# Edits to a Nanobody Against a C3H1-Type Domain Protein

The binder covered a surface of the target made of helical faces and the loops beside them: a patch of small and greasy side chains fringed with acidic ones. The target was the C3H1-type domain-containing protein from *Phytophthora parasitica*, and the binder was a nanobody. All structures and binding outcomes here were computed by a prediction model; none was measured in an assay.

Target sequence: MIPQNIRNQIPVIDGTQVCVRFQSVKGCSFAKCKQRHEIHRLPDEVVAWLTGLHGGLKSEHPQRE

Starting binder sequence: QVQLVESGGGSVQAGGSLRLSCAASGYTSSIILMAWFRQAPGKGDERVAVIIPSIGFTNYADSVKGRFTISQDNAKNTVYLQMNSLKPEDTALYYCASFDRDHIRKQEFNWGQGTQVTVSS

The two are predicted to dock like this:
Amino acid sequence: MIPQNIRNQIPVIDGTQVCVRFQSVKGCSFAKCKQRHEIHRLPDEVVAWLTGLHGGLKSEHPQRE
Amino acid sequence: QVQLVESGGGSVQAGGSLRLSCAASGYTSSIILMAWFRQAPGKGDERVAVIIPSIGFTNYADSVKGRFTISQDNAKNTVYLQMNSLKPEDTALYYCASFDRDHIRKQEFNWGQGTQVTVSS
């Protein structure tokens, strides 16, 4: 479950939040996920949270080298 | 470009307290996240506590919840770990880490060298 102070930072595109787990190397395993499954740039704090606690960004992510 | 120096380690009896400090220098304005890790003999690294000050986020390992508190001073160059009700299993090398904006692309942390904490029964 994503903490509220992280959730508040996640982009919303056309009324739908991007899936932050989809941005990570682990991906999203939630079969009925209603969030956008597309690569999106994230605020620095969300990237830090993802990297520190959830495995980090996908190798193809544009914020990754 | 960020250097981290830990201090405050030492020996203490079970039930006691210690306060660890992690002083950051260099391009400290780029730091987003700071964390404490520990490594006990014969065990892997354990993430103990995490802070992202700009959004008020903290997180603790289950093994230390209610006993340890991570905090940052107002100058934002030093992070602390207040360790209360210490147990022999808290014995470890404690080290701090930082994640900064310059390292987002590489997904890399800056690491300190660590400070030893020994808790006697």

Residues are numbered sequentially along each chain. In the starting model, binder CDR1 and CDR2 met target Asn5, Ile6, Glu45 and Trp49, while CDR3 ran along Asp44, Val47, Thr51 and Glu65. Each mutant below was compared with the template, the best design so far.

## 1. Q107M

The Q107M mutant showed poorer predicted binding. In the template, CDR3 residue Gln107 hydrogen-bonded to target Thr51 and to the backbone of Leu57, and also touched Arg64. The model could not place Met107 with confidence. Methionine has no amide group, so the loss of those polar contacts probably explained the result. The starting design remained the template.

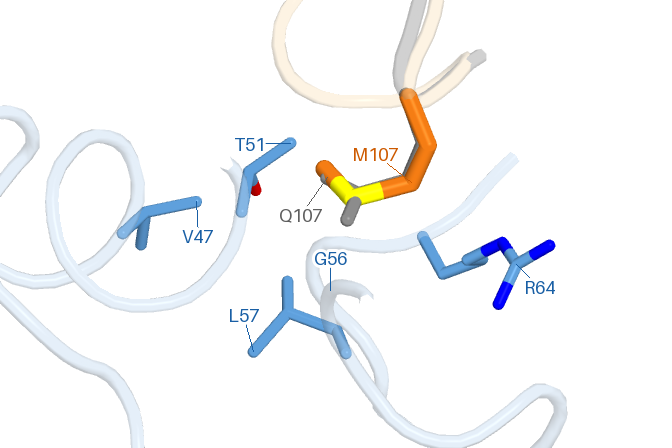
Close-up of Q107M, with the old side chain gray, the new one orange, and target Val47, Thr51, Gly56, Leu57 and Arg64 blue. Here and below, any dashes link polar atoms that lie close in one sampled model; only those that persist from model to model count as bonds in the text.

## 2. S54R

The binder was changed by S54R, in CDR2; the predicted consequence for binding was enhancement. Ser54 had hydrogen-bonded to target Glu45. Arg54 formed a salt bridge with the same residue and packed against it, although the neighboring backbone hydrogen bond from binder Ile55 to target Asn5 was lost. Placing a positive charge opposite an acidic side chain was the likely benefit. S54R was carried into the template.

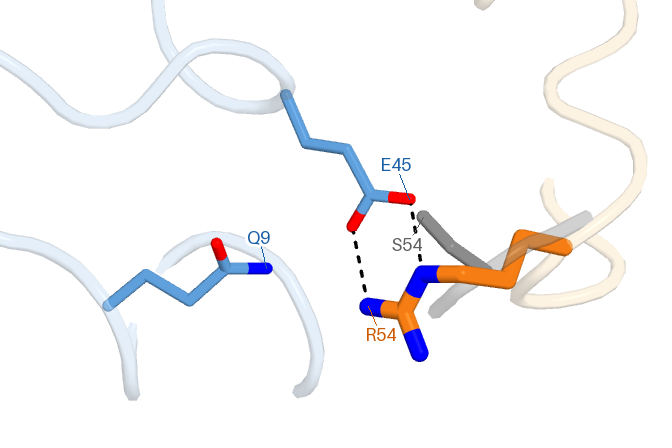
Close-up of S54R with target residues Gln9 and Glu45.

## 3. F99I

Here F99I, in CDR3, was examined, and predicted binding to the target was essentially unaffected by it. Phe99 had packed on target Val47, Ala48 and Thr51; Ile99 kept the last two but not Val47. Nearby, binder Ile104 gained contact with Ala48, while binder Leu33 lost its contact there and binder Phe109 lost Thr51. Both side chains are hydrophobic, which may be why the exchange cost so little. The template was unchanged.

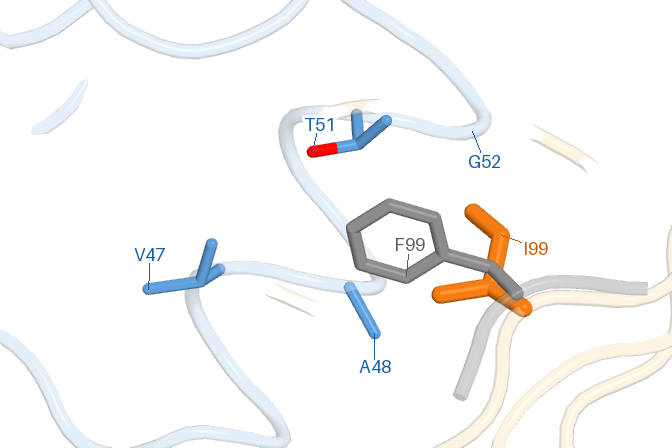
Close-up of F99I with target residues Val47, Ala48, Thr51 and Gly52.

## 4. R105Y

Predicted binding verdict for R105Y in the binder: worsened. Arg105, in CDR3, had packed on target Glu65 and paired with it backbone to backbone. Tyr105 kept both contacts and added more, including hydrogen bonds to Asp44 and Gln63. The contacts therefore did not explain the decline. One possibility is that tyrosine gave up a positive charge beside acidic Glu65. The template stayed as it was.

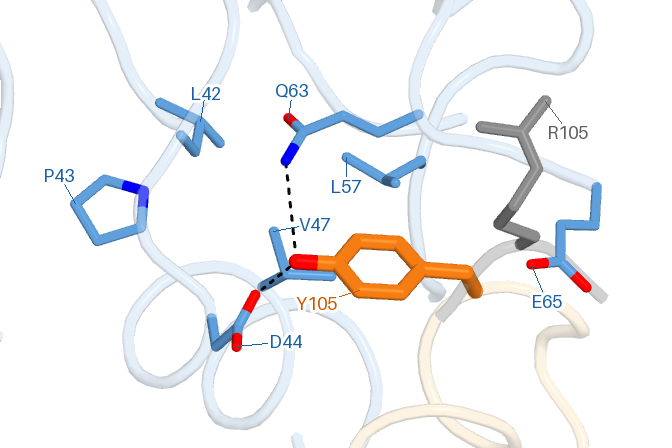
Close-up of R105Y with target residues Leu42, Pro43, Asp44, Val47, Leu57, Gln63 and Glu65.

## 5. I52L and I55M

The mutant carrying I52L and I55M, both in CDR2, showed much poorer predicted binding. Leu52 still packed on target Trp49, as Ile52 had. Met55 kept Asn5 and Ile6, touched Glu45 and regained a backbone hydrogen bond to Asn5. Binder Arg54, however, no longer packed on Glu45. That loss seemed too small to account for so large a drop, and the two edits could not be separated. Neither was kept.

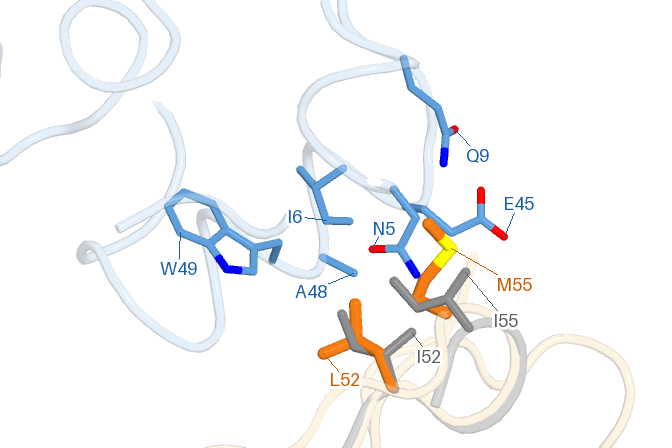
Close-up of I55M and I52L with target residues Asn5, Ile6, Gln9, Glu45, Ala48 and Trp49.

## 6. R54Y

The binder was changed by R54Y, replacing the arginine introduced earlier; the predicted consequence was severe impairment. Arg54 had held target Glu45 through a salt bridge and packing. Tyr54 had no reliably modeled position. Tyrosine is neutral and could not replace the charge pairing, which was the probable cause. Arg54 stayed in the template.

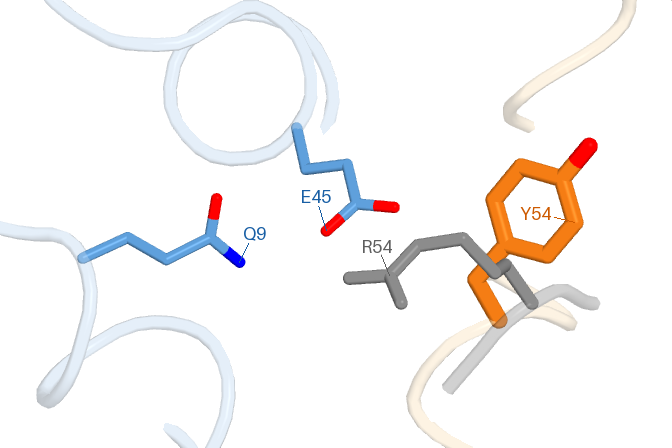
Close-up of R54Y with target residues Gln9 and Glu45.

## 7. I104A

Here I104A, in CDR3, was examined, and predicted binding was strongly diminished by it. Ile104 had packed on target Asp44 and Val47. The model gave Ala104 no dependable placement against the target. Alanine is much smaller than isoleucine, so the mutant probably lost hydrophobic contact with Val47. Ile104 was retained.

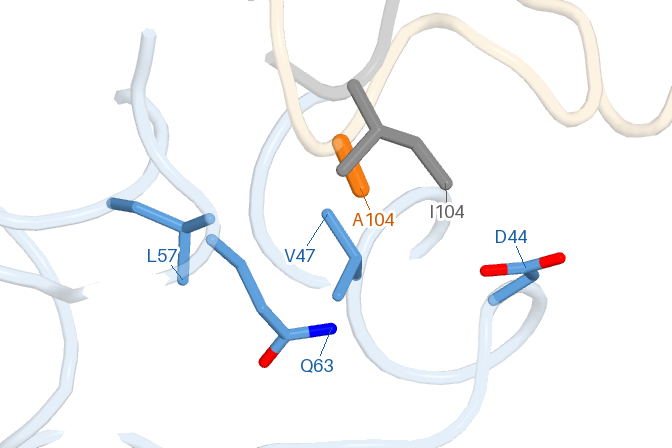
Close-up of I104A with target residues Asp44, Val47, Leu57 and Gln63.

## 8. I55F

Predicted binding verdict for I55F in the binder: steady. Ile55, in CDR2, had packed on target Asn5 and Ile6. Phe55 kept both and reached Pro3 as well. The larger aromatic ring appeared to be accommodated, but the extra contact brought no clear predicted gain. The template kept Ile55.

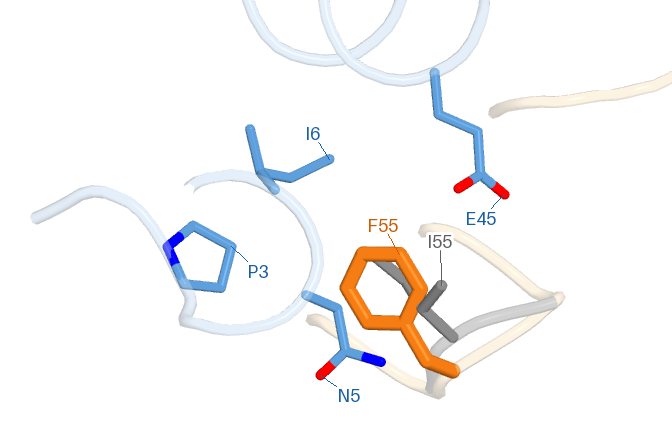
Close-up of I55F with target residues Pro3, Asn5, Ile6 and Glu45.

## 9. I32L

The I32L mutant showed better predicted binding. Ile32, in CDR1, had packed on target Asp44, Glu45 and Ala48. Leu32 kept Asp44 and Ala48 but gave up Glu45, which binder Ile52 now contacted instead. The two side chains are equally greasy and differ only in shape, and the contacts gave no firm reason for the gain. I32L joined S54R in the template.

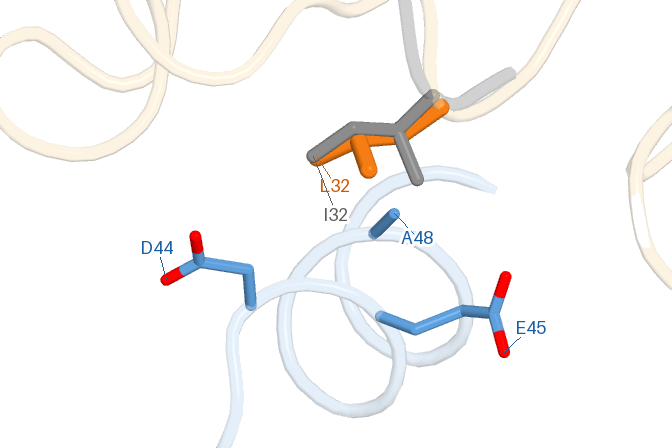
Close-up of I32L with target residues Asp44, Glu45 and Ala48.

## 10. R54S and I55L

The binder was changed by R54S and I55L together; the predicted consequence was severe impairment. Arg54 had formed a salt bridge with target Glu45, whereas Ser54 made only marginal contact with it. Leu55 still packed on Ile6, added Glu45 and made a backbone hydrogen bond to Asn5. Binder Ile52 lost its contact with Glu45. The missing charge pair was a plausible contributor, but the pair of edits did not show how the cost was divided. The template was unchanged.

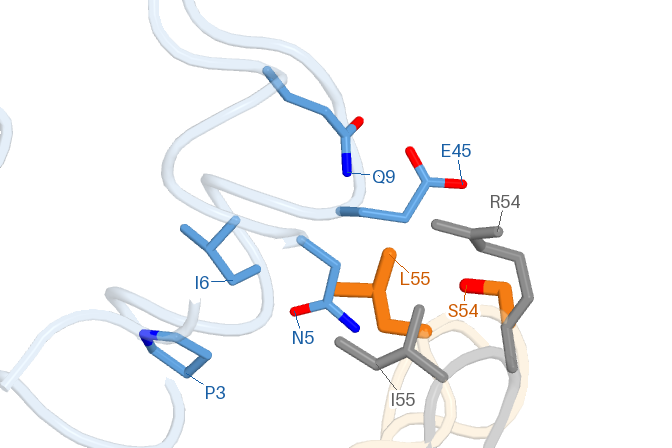
Close-up of I55L and R54S with target residues Pro3, Asn5, Ile6, Gln9 and Glu45.

## 11. R54S

Here R54S was examined alone, and predicted binding was diminished by it. Ser54 hydrogen-bonded to target Glu45 in place of the arginine's salt bridge. Binder Ile52 lost contact with Glu45, and the salt bridge between binder Arg105 and target Glu65 also disappeared. A neutral serine probably held the acidic residue less well than a charged arginine. Arg54 was kept.

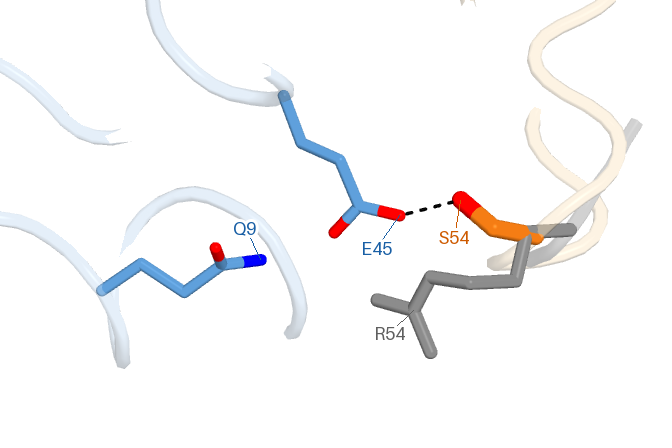
Close-up of R54S with target residues Gln9 and Glu45.

## 12. R54S and K106R

Predicted binding verdict for R54S with K106R in the binder: worsened. Ser54 again exchanged a salt bridge to target Glu45 for a hydrogen bond, and binder Ile52 again lost Glu45. In CDR3, Lys106 had packed on target Glu65, and Arg106 formed a salt bridge with it. That new pairing evidently did not offset the rest, in keeping with the decline seen for R54S alone. Neither edit was carried forward.

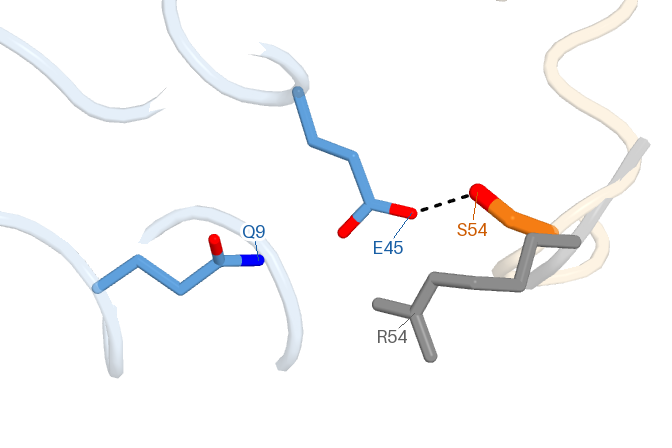
Close-up of R54S, from the mutant that also carried K106R, with target residues Gln9 and Glu45.

## 13. I55W and R105H

The mutant carrying I55W and R105H showed poorer predicted binding. Trp55 kept target Asn5, lost Ile6 and touched Glu45. His105 preserved the backbone pairing and packing with target Glu65 but not the salt bridge that Arg105 had made. Binder Ile52 also lost Glu45. The weakened charge pairing may have contributed, though the edits were not tested apart. The template was retained.

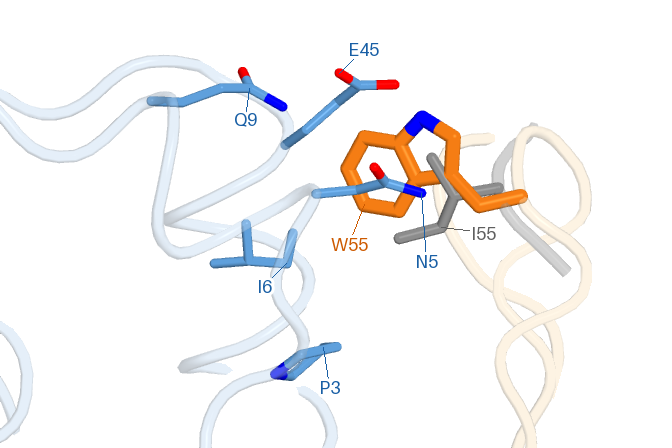
Close-up of I55W with target residues Pro3, Asn5, Ile6, Gln9 and Glu45.

## 14. F109L

The binder was changed by F109L, at the end of CDR3; the predicted consequence was impairment. Phe109 had packed on target Thr51, and Leu109 made no lasting contact with the target. Leucine lacks the broad aromatic ring, which probably left this edge of the interface less well covered. Phe109 stayed.

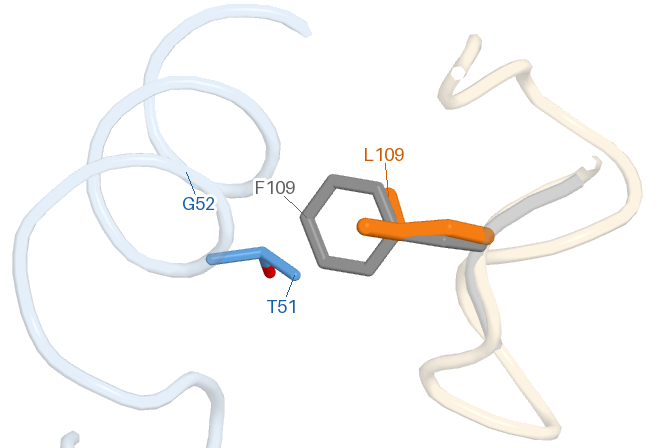
Close-up of F109L with target residues Thr51 and Gly52.

## 15. H103L and K106R

Here H103L and K106R, both in CDR3, were examined together, and predicted binding was enhanced by them. Neither His103 nor Leu103 made steady contact with the target. Lys106 and Arg106 both packed on target Glu65, each placing a positive charge near an acidic residue. The contacts thus barely changed and did not explain the gain, nor could it be assigned to either edit. Both entered the template, alongside S54R and I32L.

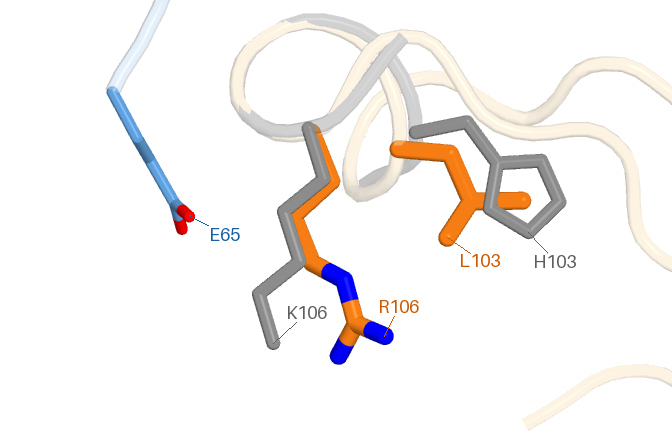
Close-up of K106R and H103L with target residue Glu65.

## 16. I55L and I104V

Predicted binding verdict for I55L with I104V in the binder: worsened. Leu55 kept target Asn5 and Ile6 and added Glu45. Val104 still packed on Val47 but lost Asp44. Valine is slightly smaller than isoleucine, so reduced reach at position 104 may have mattered, although the two edits were not separated. The template remained unchanged.

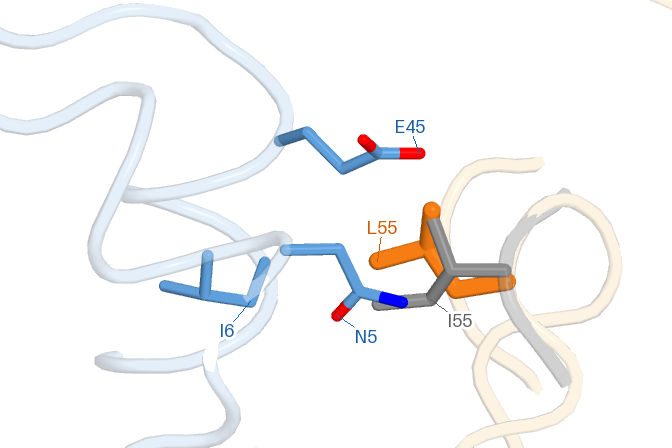
Close-up of I55L, from the mutant that also carried I104V, with target residues Asn5, Ile6 and Glu45.

## Final design

The best design carried S54R, I32L, H103L and K106R, and its predicted binding was far better than that of the starting binder.

Final binder sequence: QVQLVESGGGSVQAGGSLRLSCAASGYTSSILLMAWFRQAPGKGDERVAVIIPRIGFTNYADSVKGRFTISQDNAKNTVYLQMNSLKPEDTALYYCASFDRDLIRRQEFNWGQGTQVTVSS

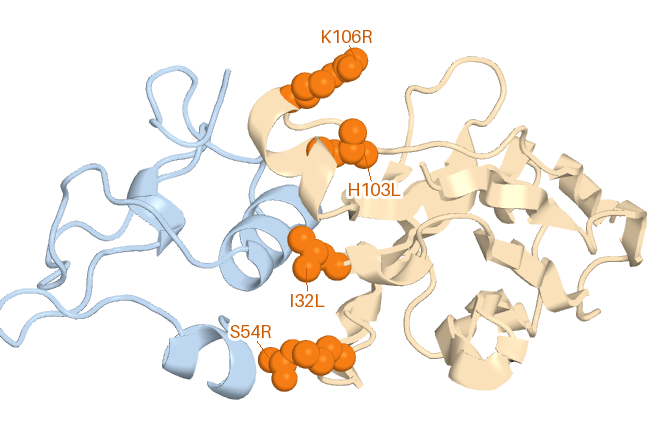
The whole final complex, with the target pale blue, the binder pale orange, and the side chains that differ from the start shown as orange spheres.

## What this target wants from a binder

The predictions favored a positive charge at binder position 54, facing target Glu45. Arginine was preferred to serine in both directions of exchange, and tyrosine fared far worse. At position 104, they favored a bulky aliphatic side chain against target Val47: alanine was strongly disfavored, while valine was tested only alongside another edit.

Position 107 favored glutamine, whose polar side chain served target Thr51 and the Leu57 backbone, over methionine. Position 109 favored phenylalanine over leucine beside Thr51. Position 99 accepted either phenylalanine or isoleucine, and position 32 favored leucine over isoleucine for reasons the contacts left open.

At position 105, near target Glu65, arginine was favored over tyrosine; histidine appeared only in a weaker double mutant. Position 55 tolerated phenylalanine in place of isoleucine, but leucine, methionine and tryptophan occurred only in losing combinations, so their own effects remain uncertain. The gain from H103L and K106R likewise belongs to the pair.

For this surface, the predictions advise against giving up the charge facing Glu45, trimming the hydrophobic contact at Val47, or judging an edit by its number of contacts alone: R105Y gained several and was still predicted to bind less well.